# Designing a minibinder for a bacterial COQ10 START domain

The target is a bacterial protein containing a coenzyme Q-binding COQ10 START domain.

Target sequence: MKLFRFEAVQVIPAPIEKVWGFFSDPRNLKILTPPYMGFDILTPVSAQMEAGLIIEYTVRPLFGIPMQWVTEITHVAPLHFFVDEQRFGPYRFWHHRHEFEPIAGGVRMVDLVHYALPLPVLESTLHRWLVRPRIEEIFSFRRAKIIELFGPEP

The starting binder has 69 residues and meets the target with two helices and its N-terminal loop.

Starting sequence: GYGLDKLSPAELRAFVRYVYRQNRDYYREQGPGDERARRQFEEARAKLRELLGAAEFDRVAAEEDAADQ

Computed backbone of the complex, before any changes:
């Protein structure tokens, strides 16, 4: 199994409490996802994220094809980080760490994603041409939306 | 379309096979009365069929269903 790594860093010009409040609310997941993904949360979610929370949703990550995704929030350290992991979905492995560090001028947020593809024989072609560009596009949208909501990086 | 033309026919077929299996298994786990899951599976099948072509998709789906024994 090849474990791929993606990292995005963004400085958000807002206090840690506001940033944490936004990102730790599962109801905000759709806001940060490109509209073409057809993101549709199927389970009731509360405003507060807790370790052990299960979130079920439908997404259309490639070619408009609907796919089921079940996420567990596995770790929550308030005002510092949380982790979501795939329990069922299109990846062989998916682990997304969201880190938040207060700094002068705001919060330094890090998205660290580790992922593996389900088709080893296709691994390089699928990753290079389909998966990695899609991940980059999703996080580009996320970055732009955060600027819209909180303002540009200082 | 982001790089679909970069997959060989065999690579595209393997991708379609995997996505079909995931959607079929999800639908079967929900049960026959779950209309949302049924419509989702129907939508997924239609899109995969467009992607791979009717004859080849029908063969892939039949092979997957037979192997599920």
């Amino acid at each position: 199994m090849k474990l791929f790594r993606f990292e995005a860093v963004q400085v958000i010009p807002a206090p840690i409490e506001k940033v944490w409040g936004f990102f730790s609310d599962p109801r905000n997941l759709k806001i940060l996802t490109p509209p073409y993904m057809g993101f549709d949360i199927l389970t009731p979610v509360s405003a507060q994220m807790e370790a052990g929370l299960i979130i079920e949703y439908t997404v259309r990550p490639l070619f408009g094809i609907p796919m089921q995704w079940v996420t567990e929030i596995t770790h929550v350290a308030p005002l510092h980080f949380f982790v979501d992991e795939q329990r069922f979905g299109p990846y062989r492995f998916w682990h997304h760490r969201h880190e938040f560090e207060p700094i002068a001028g705001g919060v330094r947020m890090v998205d660290l994603v580790h992922y593996a593809l389900p088709l080893p024989v296709l691994e390089s072609t699928l990753h290079r041409w389909l998966v990695r560009p899609r991940i980059e596009e999703i996080f580009s949208f996320r970055r732009a939306k955060i600027i819209e909501l909180f303002g540009p990086e200082p | 379309g982001y790089g679909l033309d970069k997959l060989s026919p065999a690579e595209l077929r393997a991708f379609v096979r995997y996505v079909y299996r995931q959607n079929r298994d999800y639908y079967r786990e929900q049960g026959p009365g779950d209309e949302r899951a049924r419509r989702q599976f129907e939508e997924a099948r239609a899109k995969l069929r467009e992607l791979l072509g009717a004859a080849e998709f029908d063969r892939v789906a039949a092979e997957e269903d037979a192997a599920d024994q």

The site on the target includes a loop from Arg60 to Pro66, its flanking strands, and a stretch from Pro118 to Arg134. Every structure and binding effect described here is computed, not measured.

## 1. A14I and Q22K

Problem: Would dropping the A14I/Q22K mutant from the panel mean missing a better binder?

Solution: Yes, it is predicted to bind better than the start and becomes the running best. On the first helix, Ala14 touches only target Leu122, while the larger Ile14 also reaches Leu119. Lys22 gives up glutamine's packing against target Met67 for a hydrogen bond to the Gly89 backbone. Either replacement could be responsible.

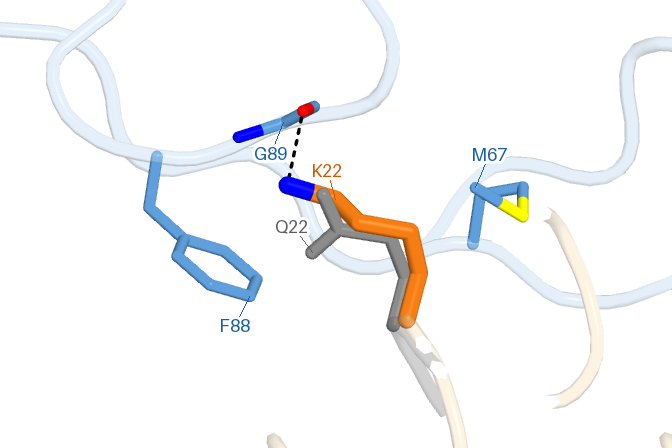
Q22K near target Met67, Phe88 and Gly89, with the old side chain gray, the new one orange and target residues blue. These views use one predicted model apiece and draw its polar contacts as dashes; the discussion ignores those that don't recur across predictions.

## 2. L4A

Problem: How does the L4A mutant fare against the running best?

Solution: It fares better in the prediction and is carried forward. This loop position switches from target Leu130 to Phe63. Binder Phe15 makes the same switch, and Lys22 settles against target Met67. The smaller side chain may let its neighbours fit more comfortably.

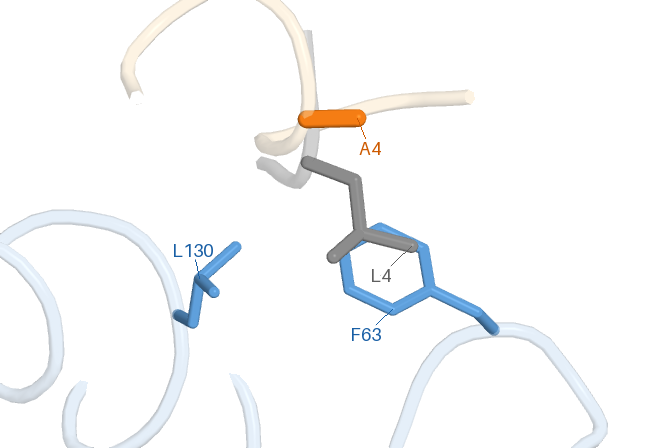
L4A beside target Phe63 and Leu130.

## 3. K6M and R36W

Problem: How do K6M and R36W alter recognition of the target?

Solution: Predicted recognition worsens, so neither is kept. Met6 still lies against target Trp129, and Trp36, on the second helix, against Leu42. However, binder Tyr26 and Gln40 lose hydrogen bonds to target Gln68 and Thr58, respectively. The greasier side chains find no new partners and may disturb polar contacts nearby.

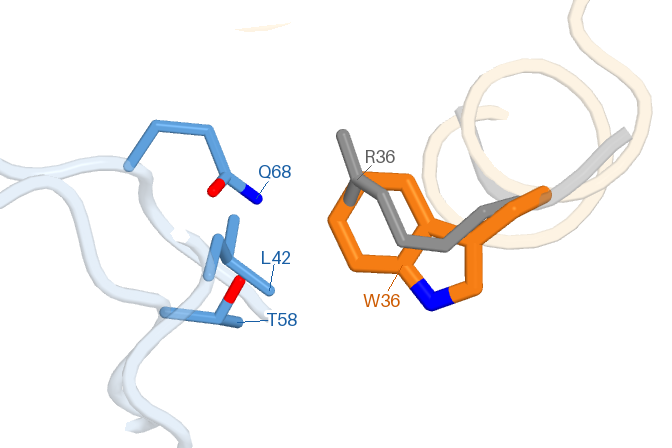
R36W with target Leu42, Thr58 and Gln68.

## 4. N23W and Q40Y

Problem: Do N23W and Q40Y leave affinity intact?

Solution: No, predicted affinity drops sharply, and the running best stands. Trp23 retains asparagine's hydrogen bond to the target's Pro66 backbone and adds packing from Pro66 to Gln68. Tyr40 still bonds to target Thr58 but exchanges Gln68 for Asp40 and leaves Pro66. Binder Phe15, Lys22 and Tyr26 each lose a contact, suggesting that the two rings crowd the interface.

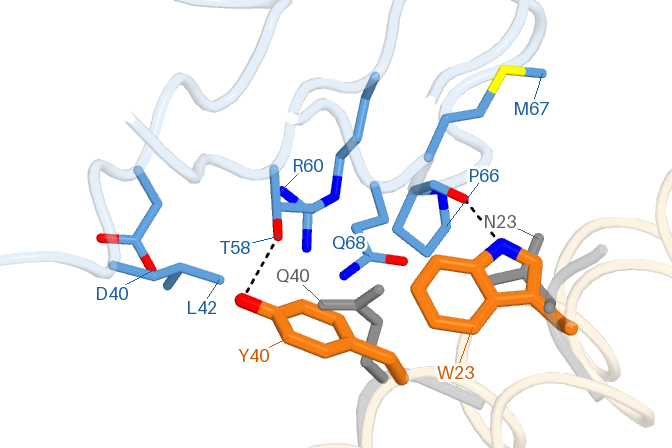
Q40Y and N23W around target Asp40, Thr58, Pro66, Met67 and Gln68.

## 5. G1N, Y2Q, Y18F and L48I

Problem: Does the G1N/Y2Q/Y18F/L48I mutant deserve a place on the panel?

Solution: Yes, modelled binding improves, and all four replacements join the running best. Tyr2 has no steady contact by this stage, whereas Gln2 rests on target Leu62 and Phe63, hydrogen-bonds to the Phe63 backbone, and bonds to Arg134 through its own backbone. Phe18 trades tyrosine's hydrogen bond to target Pro90 for packing against it. Asn1 only grazes target Phe63, and Ile48 keeps leucine's partner, Ile65. Anchoring the binder's N-terminus is a plausible cause, though no replacement is tested alone.

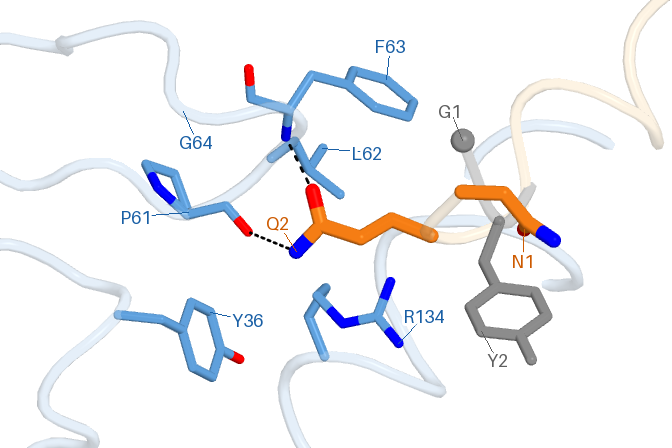
Y2Q and G1N near target Leu62, Phe63 and Arg134.

## 6. E11G and Q40N

Problem: How does the E11G/Q40N mutant compare with the running best?

Solution: It is predicted to fare worse and is set aside. Gly11 loses glutamate's hydrogen bond to target Thr125 and most of its contact with Leu122; glycine also tends to loosen helices. The shorter Asn40 bonds to target Gln68 but no longer reaches Thr58 or Pro66.

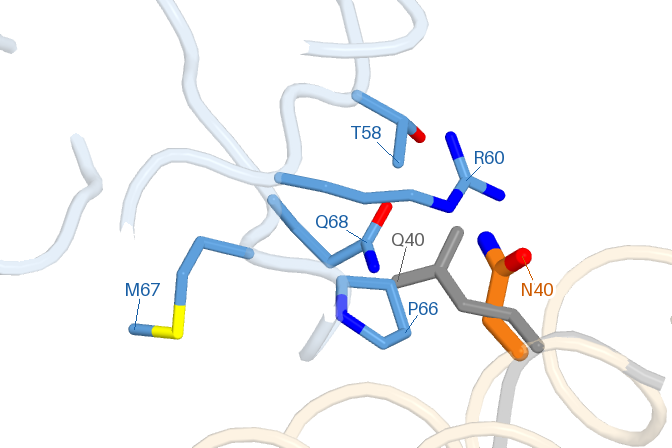
Q40N with target Thr58, Pro66 and Gln68.

## 7. K6I, N23L, Y26M and L51E

Problem: What do K6I, N23L, Y26M and L51E do to recognition?

Solution: Modelled recognition becomes far worse, and the mutant is discarded. Leu23 and Met26 cannot make their predecessors' hydrogen bonds to the target's Pro66 backbone and Glu56. Ile6 stays on target Trp129, while Glu51 puts a charge against the nonpolar Phe63. The binder shifts, and its Gln2 lets go of the target loop.

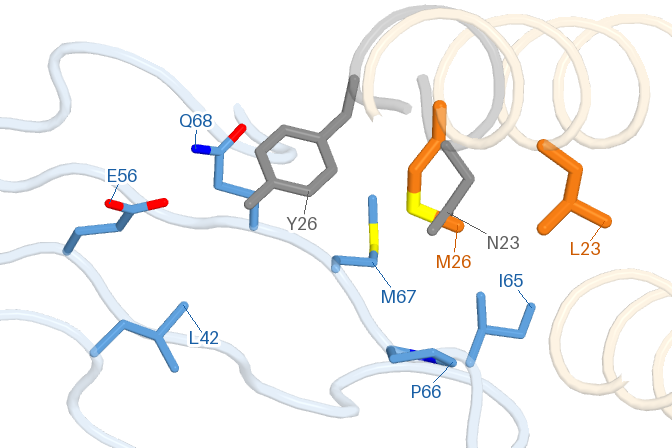
Y26M and N23L near target Glu56, Ile65, Pro66, Met67 and Gln68.

## 8. Q2F and E43R

Problem: Is affinity preserved with Q2F and E43R?

Solution: No, computed affinity falls steeply, so neither is kept. Phe2 lies against target Tyr36 and Arg134, abandoning glutamine's hydrogen bonds. On the second helix, Arg43 turns a salt bridge with target Arg60 into a meeting of positive charges, which probably repel.

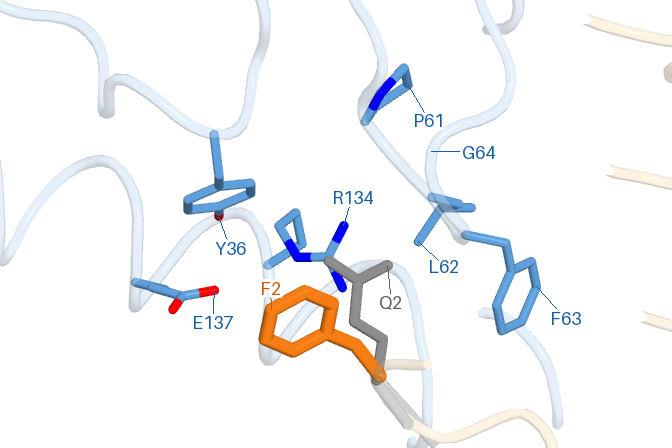
Q2F among target Tyr36, Leu62, Phe63 and Arg134.

## 9. L7Y, E11Q, V19F and E43M

Problem: Would skipping the L7Y/E11Q/V19F/E43M mutant mean overlooking a better binder?

Solution: No, drop it; predicted binding declines greatly. Tyr7 leaves target Thr125 and Leu130 for Phe63 and the Trp129 backbone. Gln11 only brushes target Thr125, and Met43 cannot form the Arg60 salt bridge. Phe19 reaches target Leu62, but binder Phe15 loses it, so the added bulk may simply displace a neighbour.

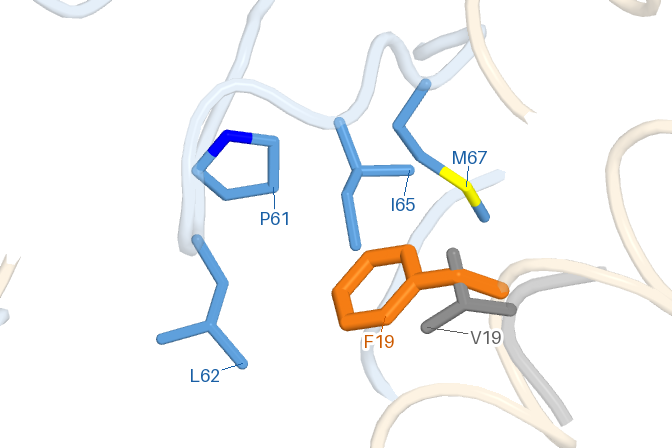
V19F with target Pro61, Leu62, Ile65 and Met67.

## 10. F15M, F18S, R36S and L51F

Problem: How does the F15M/F18S/R36S/L51F mutant fare?

Solution: It fares much worse in the model and is not kept. Met15 loses target Leu62 and Leu130, Ser18 loses Pro90 and Pro118, and Ser36 loses Leu42. Phe51 merely keeps leucine's contact with target Phe63. Removing two rings from the first helix probably leaves the hydrophobic interface underfilled.

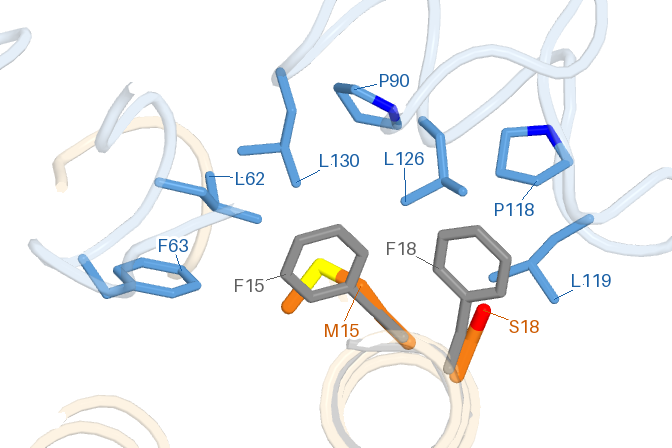
F15M and F18S facing target Leu62, Phe63, Pro90, Pro118, Leu119, Leu126 and Leu130.

## 11. K22E and E43W

Problem: How do K22E and E43W change recognition?

Solution: Predicted recognition deteriorates badly, leaving the running best unchanged. Glu22 stays on target Met67 but loses the hydrogen bond to the Gly89 backbone. Trp43 lies against target Arg60 and bonds to the Gly64 backbone, which apparently cannot make up for losing both that lysine bond and the salt bridge.

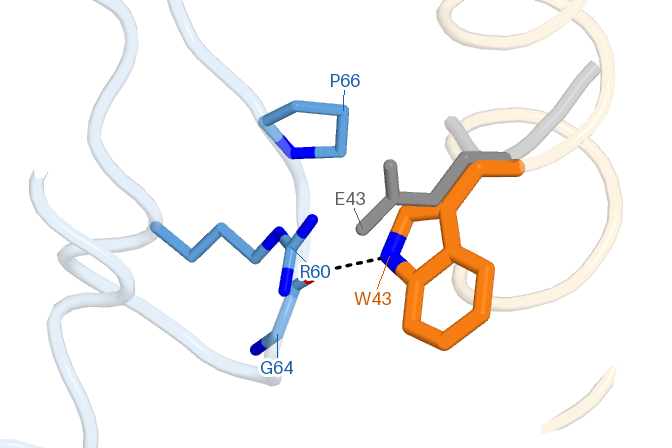
E43W beside target Arg60, Gly64 and Pro66.

## 12. Q2M, A4W, E43M and L51A

Problem: Does affinity survive Q2M, A4W, E43M and L51A?

Solution: No, modelled affinity drops heavily, and none is carried forward. Met2 loses glutamine's hydrogen bonds, Met43 loses the salt bridge, and Ala51 falls short of target Phe63. Trp4 adds contact with target Ile65, evidently too little to rescue the combination.

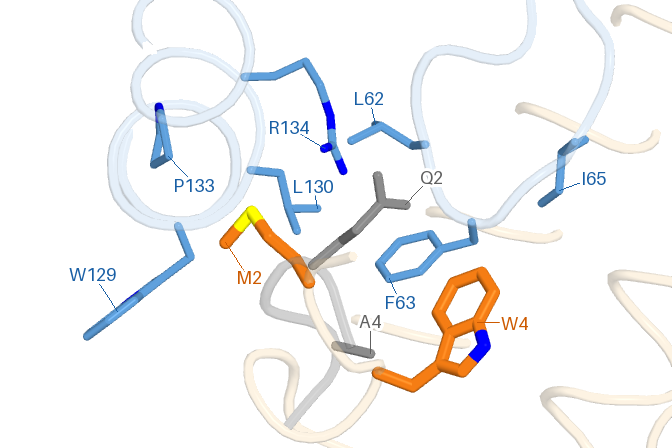
Q2M and A4W near target Phe63, Ile65 and Arg134.

## 13. Q2A, Y26F, E43A and K47P

Problem: Is the Q2A/Y26F/E43A/K47P mutant worth keeping?

Solution: No, it is predicted to bind far more weakly. The two alanines hardly meet the target, and Phe26 lacks the hydroxyl that bonds to target Glu56, although binder Arg36 now pairs with that glutamate. Pro47 keeps lysine's contacts with target Gly64 and Ile65 but may distort the second helix.

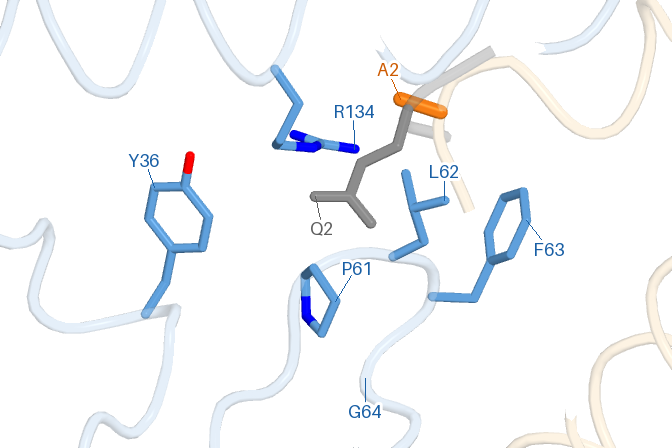
Q2A with target Leu62, Phe63 and Arg134.

## 14. K6M and E11R

Problem: How does the K6M/E11R mutant measure up to the running best?

Solution: It fares worse in the prediction and is dropped. Met6 again stays on target Trp129, while Arg11 keeps Leu122 but loses the Thr125 hydrogen bond. Binder Gln2 and Phe15 each lose a packing partner too. K6M also appears in mutant 3, but its own effect is never isolated.

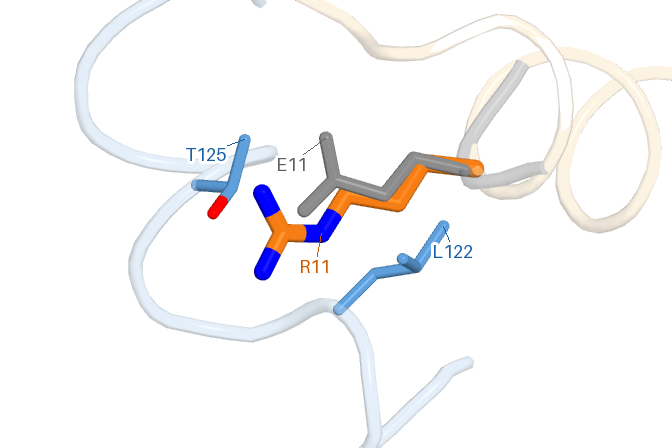
E11R beside target Leu122 and Thr125.

## 15. K6L, L7R, V19A and K47Y

Problem: How do K6L, L7R, V19A and K47Y affect recognition?

Solution: Computed recognition is far poorer, so the running best stays. Leu6 moves to target Phe63 and Leu130 while Arg7 takes over Trp129, suggesting a rearranged binder loop, and Gln2 detaches from the target loop. Ala19 scarcely reaches target Ile65 and Met67, and Tyr47 loses Ile65.

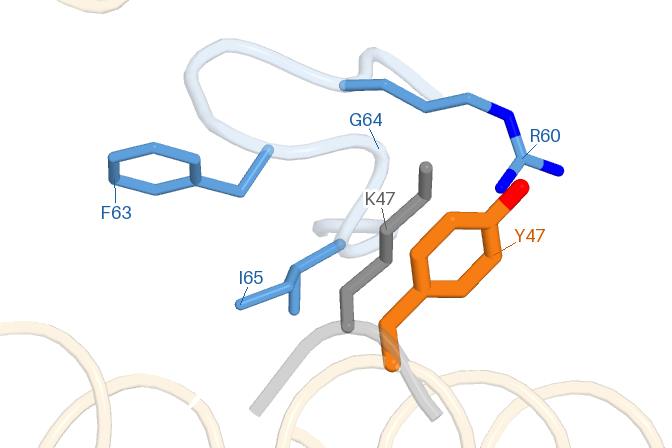
K47Y near target Arg60, Phe63, Gly64 and Ile65.

## 16. V19I

Problem: Does V19I leave affinity intact?

Solution: Yes, predicted affinity is about the same, and Val19 is retained. Isoleucine meets the same target residues, Ile65 and Met67. Binder Glu11 loses its hydrogen bond to target Thr125, so that bond may not be essential.

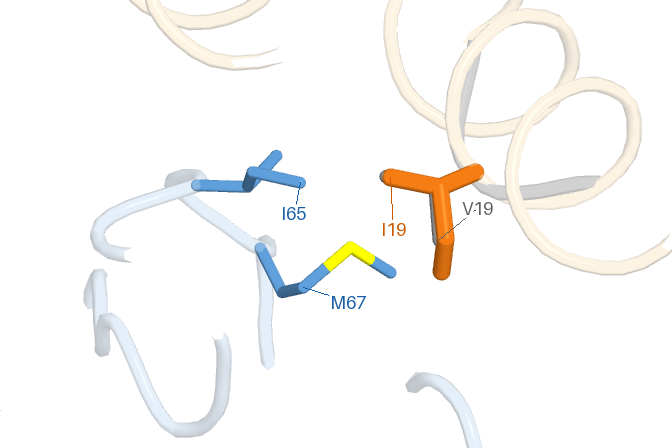
V19I against target Ile65 and Met67.

## 17. I14M

Problem: Would leaving I14M off the panel mean missing a better binder?

Solution: No, it is predicted to bind about equally, and Ile14 stays. Methionine keeps target Leu122 and trades Leu119 for Val121, apparently an even exchange of hydrophobic partners.

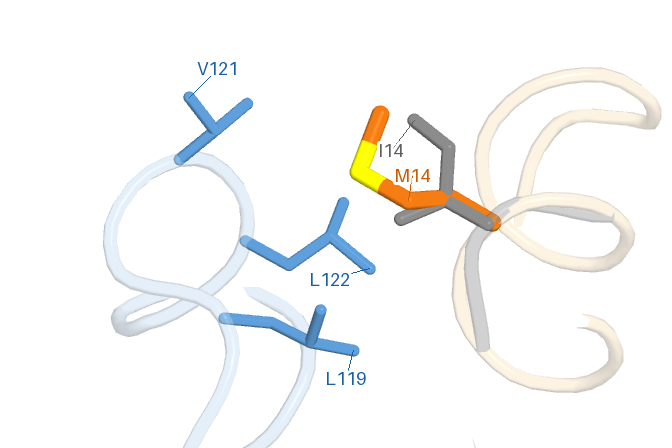
I14M with target Leu119, Val121 and Leu122.

## What the target wants

The best design is mutant 5, which carries G1N, Y2Q, L4A, A14I, Y18F, Q22K and L48I. It is predicted to bind far better than the start, with a confidently modelled interface.

Final sequence: NQGADKLSPAELRIFVRFVYRKNRDYYREQGPGDERARRQFEEARAKIRELLGAAEFDRVAAEEDAADQ

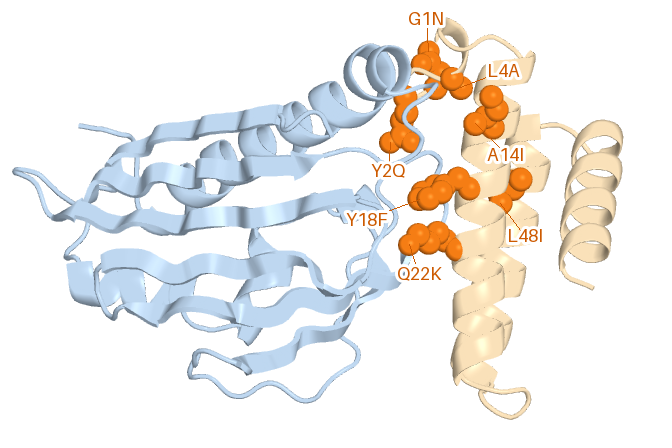
The final complex, with the target pale blue, the binder pale orange and side chains that differ from the start as orange spheres.

The predictions favor a hydrophobic face on the first helix. Binder Phe15 covers target Leu62, Phe63, Leu126 and Leu130, and Phe18 covers Pro90, Pro118 and Leu119. Position 14 accepts isoleucine or methionine, and position 19 valine or isoleucine. Elsewhere, a small Ala4 and the aliphatic Leu7, Ile48 and Leu51 complete the packing.

Around this face, they favor matched polar groups: binder Gln2, Lys22 and Asn23 for the target backbone, Tyr26 for Glu56, Gln40 for Thr58, and an acidic Glu43 for Arg60. Every mutant that replaces Gln2 or Glu43 is predicted to be far worse, though each carries other replacements too.

With that same caveat, the predictions argue against bulky rings at binder positions 23 and 40, shrinking the two phenylalanines, placing a positive charge opposite target Arg60, and trading polar partners for hydrophobic bulk.